Student: Which surface of the target does the binder cover?

Tutor: The target is a chaperone, or possibly one domain of it. The binder, a nanobody, covers a patch of helices and adjoining loops with both nonpolar and charged side chains. Every structure and binding outcome here is computed rather than measured.

Student: The target sequence is: MSEAVVRAIHGAGGVGALAKALGISYQAVQKWRRSGIPAERVLVVEKVSGISRSELRPDLYPPESPPSRTTRPIAANRRRA

The starting nanobody is: QVQLVESGGGLVQAGGSLRLSCAASGFTVSTADIAWFRRAPGKEREFVAAIRSTGDDTFYTDSVKGRFTISRDHAKNTVSLQMNSLRPEDTAVYYCAAKLRSDRPGYGWRYWGQGTRVTVSA

Computed backbone of the complex, before any changes:
């Protein structure tokens, strides 16, 4: 479901507003309802719409895991010295 | 509680300048993405500029690039929009909006101020 694209359009103020903010055509944004947001546009759409990259394209930006260790690879692990 | 309050609007002649301020309370502006939107009479709200919490990364809609500058003041916990070379088409109510790092996914710009009015006369 492309609900994240619909929310991104709403967060930007509409299809025309999103297109204007990005300097692209109205029709390009409309196509995203079917094709999803292109990889190269994900970060700028996040900036304009406030919808996170992991919601826009979770295949490219996985959501943060539950708080097992993965939230910070921190290193915390061991490496070290 | 989270609150945003805009100030600095007013009446100015075309070619003039105004500086808008967005005062934040309930969170630190350094940990949030902040944006300015505007709504002209009879039109939908549109994006103007944003500054991200990381790296002070900024983004502007094309019609304001080179004329508007968004910046953050950590000591005052505010975000400002310096608006130069103003044109009548910049006339609108300007709103600041925030997305906090702690917000749940699925929300875009969750927090909004009440707006400050900017009128640019020819």

Numbering is sequential along each chain, with no antibody scheme. Each candidate makes one substitution in the incumbent, the best binder so far. Is p.Phe59Tyr harmful or helpful?

Tutor: Helpful, the predictions say, so it becomes the incumbent. In CDR2, Phe59 rests against target Ala21, Val44, Lys47 and Val48. Tyrosine keeps the last three contacts and hydrogen-bonds to the Ala21 backbone, probably anchoring the ring through its added hydroxyl.

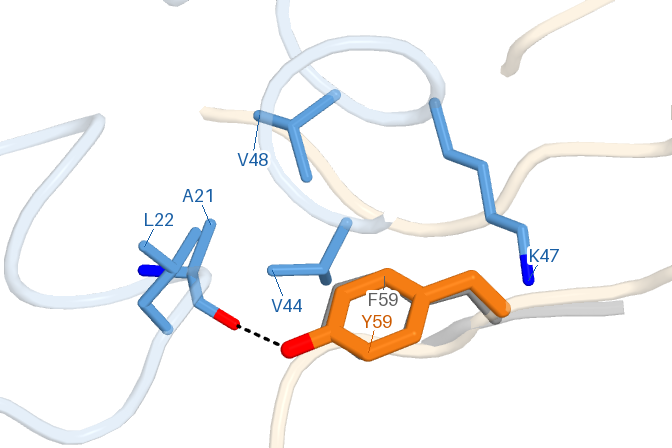
The p.Phe59Tyr site, with the old side chain gray, the new one orange, and target Ala21, Leu22, Val44, Lys47 and Val48 blue. Dashes in these pictures mark polar contacts in a single prediction; some don't hold up in repeat predictions, and the text doesn't count them.

Student: How does p.Asp57Tyr affect the thermodynamic favorability of binding?

Tutor: It is predicted to drop sharply. Asp57 in CDR2 forms a salt bridge with target Lys47, which neutral tyrosine cannot replace. That may be the cause, though the candidate has no reliable placement to inspect.

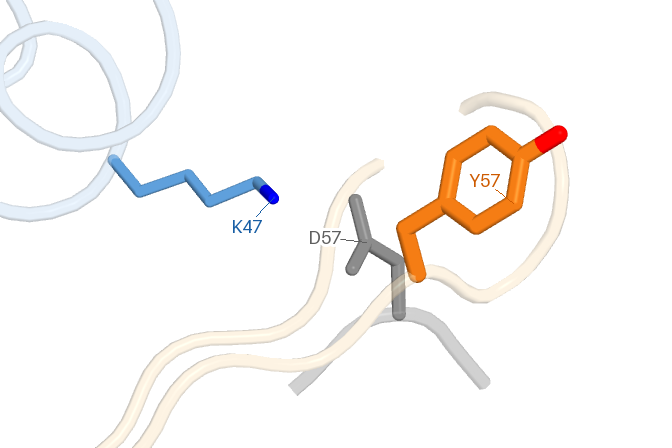
The p.Asp57Tyr site with target Lys47.

Student: Does p.Gly108Leu lose or gain affinity relative to the incumbent?

Tutor: It loses a great deal of predicted affinity. Gly108 in CDR3 just grazes target Ser49, Gly50 and Ile51, and with leucine the binding arrangement becomes uncertain. There may be no room for a large side chain.

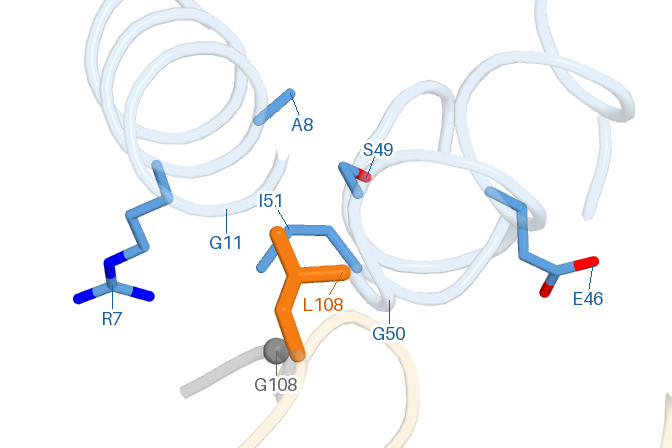
The p.Gly108Leu candidate overlaid on the earlier pose, with target residues including Ser49, Gly50 and Ile51.

Student: Is p.Tyr59Leu harmful or helpful?

Tutor: Very harmful, as modelled. Leucine still meets target Val44 and Lys47, but gives up the Val48 contact and the Ala21 hydrogen bond. Being nonpolar is apparently not enough here.

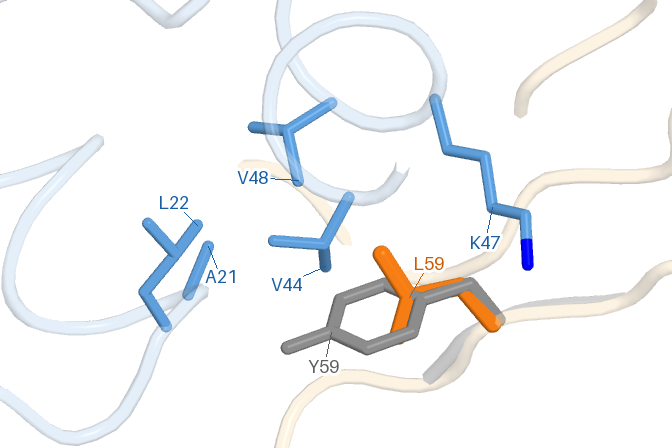
The p.Tyr59Leu site with target Ala21, Leu22, Val44, Lys47 and Val48.

Student: What happens to binding favorability with p.Gly108Tyr?

Tutor: It falls steeply in the prediction. Glycine's light contact with target residues 49 to 51 gives way to no dependable pose. As with leucine, crowding or lost backbone freedom could be responsible.

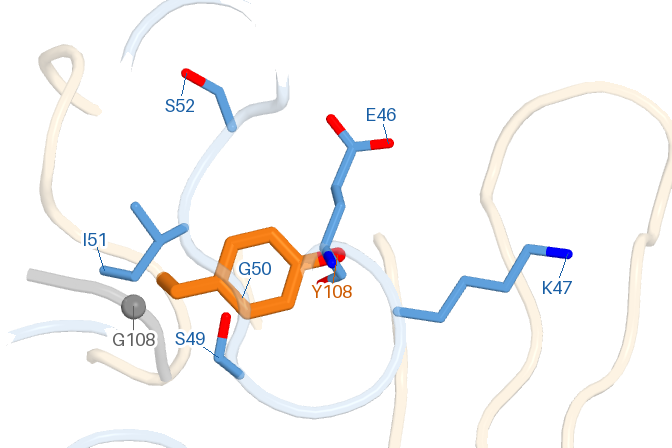
The p.Gly108Tyr candidate overlaid on the earlier pose, with target residues including Ser49, Gly50 and Ile51.

Student: Is affinity lost or gained with p.Gly106Pro?

Tutor: A large loss is expected. The backbone of binder Gly106 hydrogen-bonds to target Glu55, while the proline candidate cannot be placed with confidence. Proline lacks an amide hydrogen and restricts the backbone, and either could disrupt this contact.

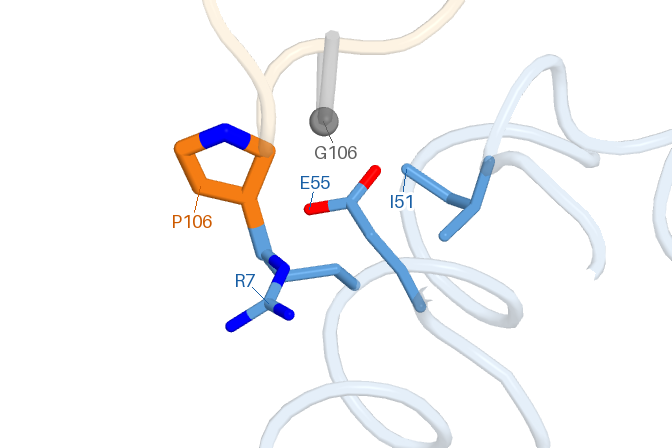
The p.Gly106Pro site with target Arg7, Ile51 and Glu55.

Student: Does p.Arg52Asp harm or help?

Tutor: Neither, by the predictions, so the incumbent stays. Arg52 in CDR2 forms a salt bridge with target Glu46 and leans on Lys47, but sits near the target's positive Arg53. Aspartate only brushes Lys47. Losing attraction and repulsion together may roughly cancel.

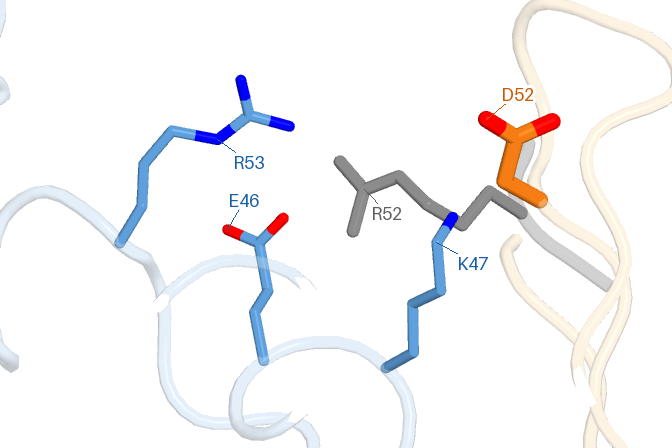
The p.Arg52Asp site with target Glu46, Lys47 and Arg53.

Student: How is binding favorability affected by p.Tyr59Ser?

Tutor: Computed favorability goes far down, and no trustworthy pose emerges. Serine has a hydroxyl but is probably too short to reach target Ala21 or cover Val44, Lys47 and Val48 as tyrosine does.

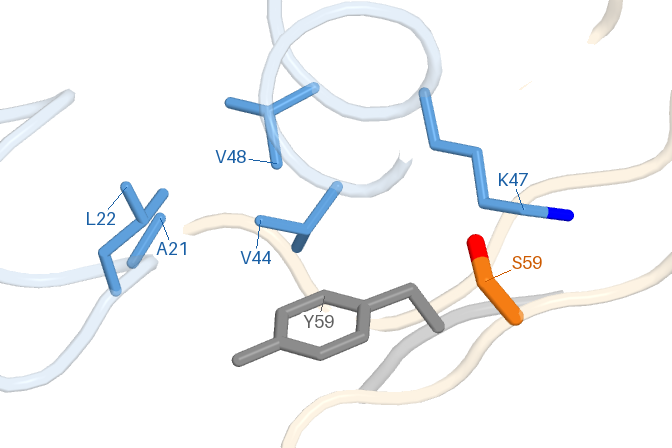
The p.Tyr59Ser site with target Ala21, Leu22, Val44, Lys47 and Val48.

Student: Does p.Tyr107Ser lose or gain affinity?

Tutor: It gains predicted affinity and joins Tyr59 in the incumbent. Both residues at this CDR3 position hardly reach target Ile51, so the direct contact explains little. Elsewhere, binder Lys99 and the Pro105 backbone gain hydrogen bonds to target Ser52, suggesting that the smaller side chain lets the loop settle better.

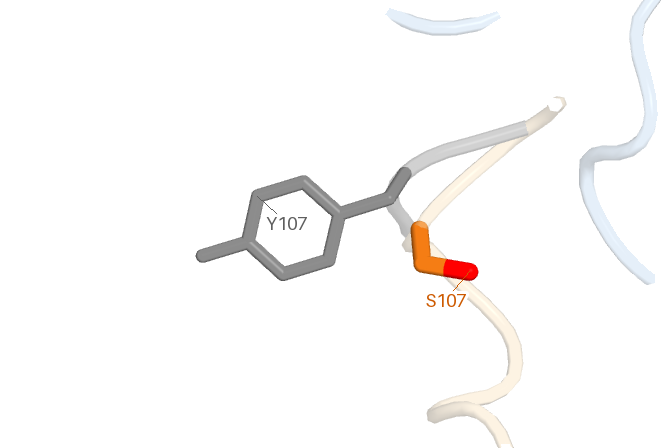
The p.Tyr107Ser site, with no target residue near enough to draw.

Student: Is p.Pro105Met harmful or helpful?

Tutor: Harmful, according to the modelling. Methionine keeps proline's contact with target Glu55 but loses its backbone hydrogen bonds to Ser52. Binder Lys99 also releases Ser52, and the binder's Gly106 backbone switches from target Arg7 back to Glu55. Proline's rigidity may hold the loop in register.

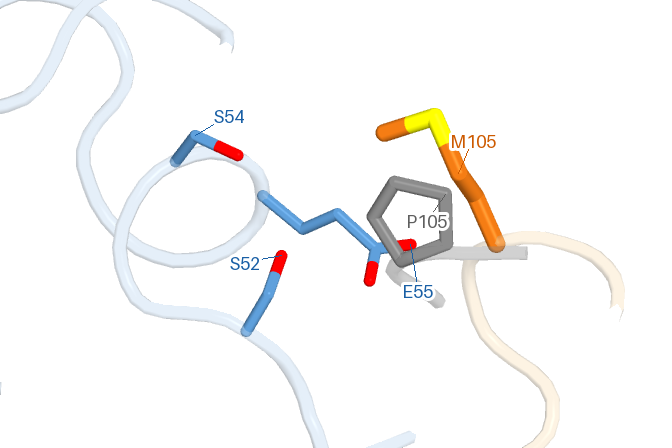
The p.Pro105Met site with target Ser52, Ser54 and Glu55.

Student: What does p.Ser30Asp do to binding favorability?

Tutor: It is essentially unaffected in the prediction, and serine stays. Neither residue at this CDR1 position makes lasting contact with the target. Binder Gly106 loses its hydrogen bond to target Arg7, seemingly at little cost.

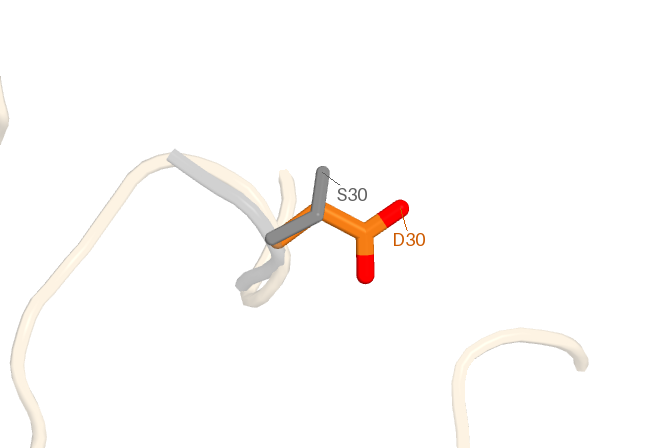
The p.Ser30Asp site, with no target residue near enough to draw.

Student: Does p.Pro105Gly lose or gain affinity against the incumbent?

Tutor: It loses modelled affinity. Glycine only skims target Arg7 and Glu55, and the bonds from binder positions 99 and 105 to target Ser52 disappear again. Both a longer and a smaller residue fall short, which points to proline's backbone shape.

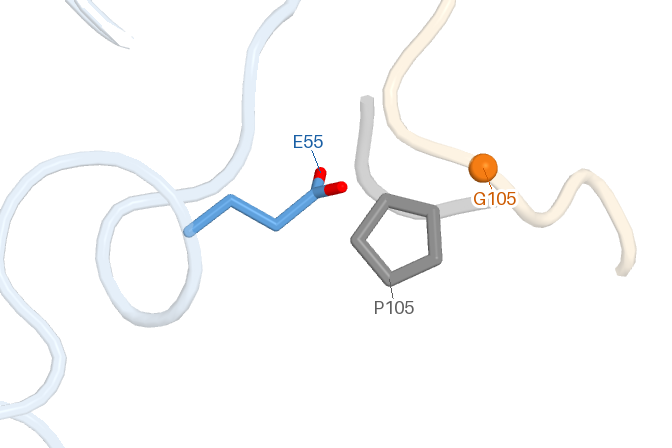
The p.Pro105Gly site with target Glu55, the old binder overlaid on the new pose.

Student: Is p.Trp109Ser a harm or a help?

Tutor: A severe harm, as predicted. Trp109 in CDR3 lies against target Val48, Ser49 and Gly50 and hydrogen-bonds to the backbone of the first two. Serine holds no stable contact and the nanobody sits differently, suggesting that tryptophan anchors the pose.

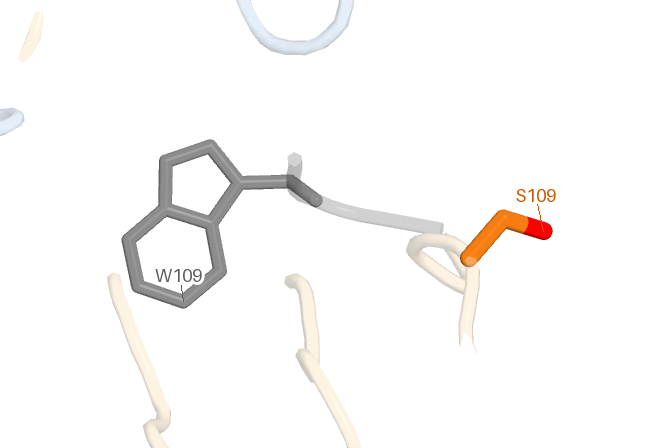
The p.Trp109Ser site, the old binder overlaid on the new pose, with no target residue near enough to draw.

Student: How does binding favorability respond to p.Trp109His?

Tutor: It is computed to fall a long way. The pose changes again, with histidine hydrogen-bonding to target Arg57, bonding through its backbone to Asp59 and touching Leu60. Its smaller, more polar ring apparently cannot replace tryptophan at the original site.

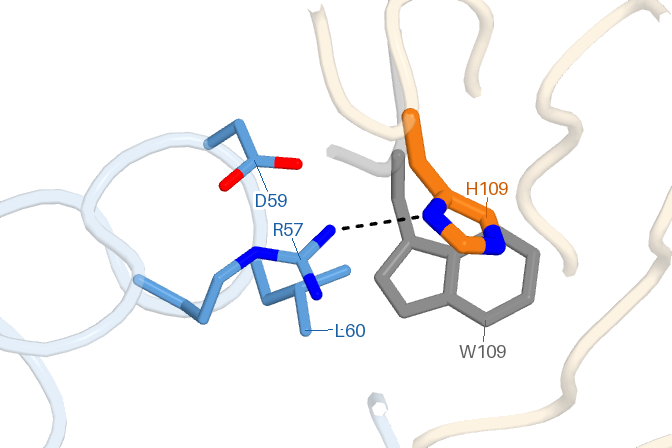
The p.Trp109His site with target Arg57, Asp59 and Leu60, the old binder overlaid on the new pose.

Student: With Ser107 now in the binder, does p.Asp57Tyr lose or gain affinity?

Tutor: Again it loses heavily in predicted affinity. The charge that pairs with target Lys47 is gone and the placement is uncertain, so the altered CDR3 does not appear to compensate.

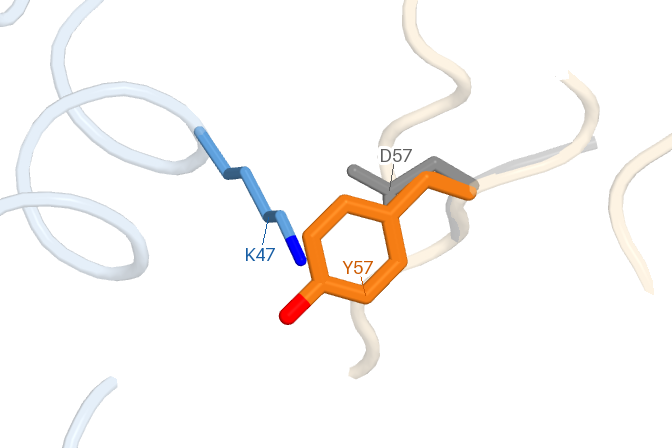
The p.Asp57Tyr candidate overlaid on the earlier pose, with target Lys47.

Student: Is p.Arg52Met harmful or helpful?

Tutor: Helpful, as modelled, and it is carried forward. Methionine gives up the salt bridge to target Glu46 but stays against Lys47, with no positive charge beside Arg53. Aspartate also removes that charge but scarcely reaches Lys47, so retained packing may make the difference. Elsewhere, binder Glu44 gains a hydrogen bond to the target's Ala17 backbone, while binder Gly106 loses its bond to target Arg7.

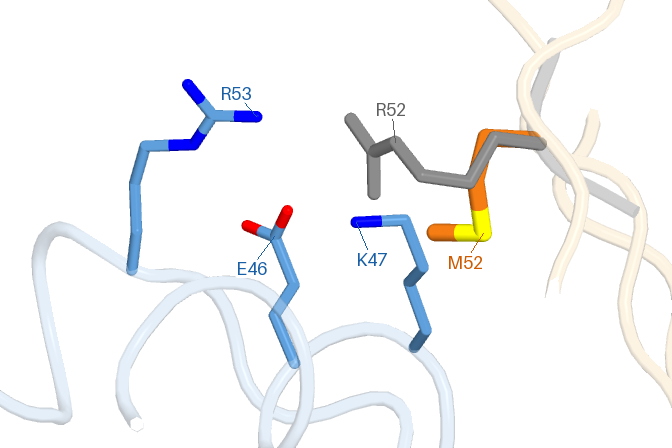
The p.Arg52Met site with target Glu46, Lys47 and Arg53.

Student: Which candidate ranks best overall?

Tutor: The one carrying p.Arg52Met + p.Phe59Tyr + p.Tyr107Ser. It is predicted to bind far better than the starting nanobody, with a confidently modelled interface. Its sequence is: QVQLVESGGGLVQAGGSLRLSCAASGFTVSTADIAWFRRAPGKEREFVAAIMSTGDDTYYTDSVKGRFTISRDHAKNTVSLQMNSLRPEDTAVYYCAAKLRSDRPGSGWRYWGQGTRVTVSA

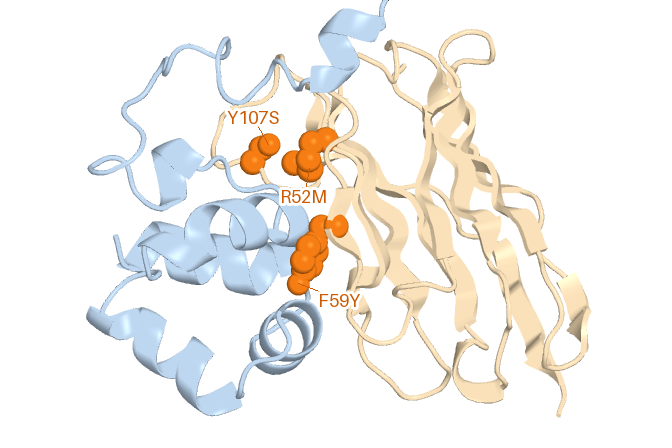
The final complex, with the target pale blue, the binder pale orange and side chains that differ from the start as orange spheres.

Student: What does this target want from a binder?

Tutor: The predictions favor two aromatic anchors that also hydrogen-bond to the target's backbone: Tyr59 reaching target Ala21, and Trp109 at target Val48 and Ser49. Around target Lys47, they favor negatively charged Asp57 and uncharged, flexible Met52. In CDR3, they favor rigid Pro105 against target Ser52, a small serine at 107, and glycines at 106 and 108. Binder Phe37, Phe47, Glu44, Glu46 and Lys99 also contact the target, though no candidate varies them.

They disfavor smaller side chains at either anchor, tyrosine in place of the charge at 57, bulk at 108, proline at 106, and giving up the proline at 105.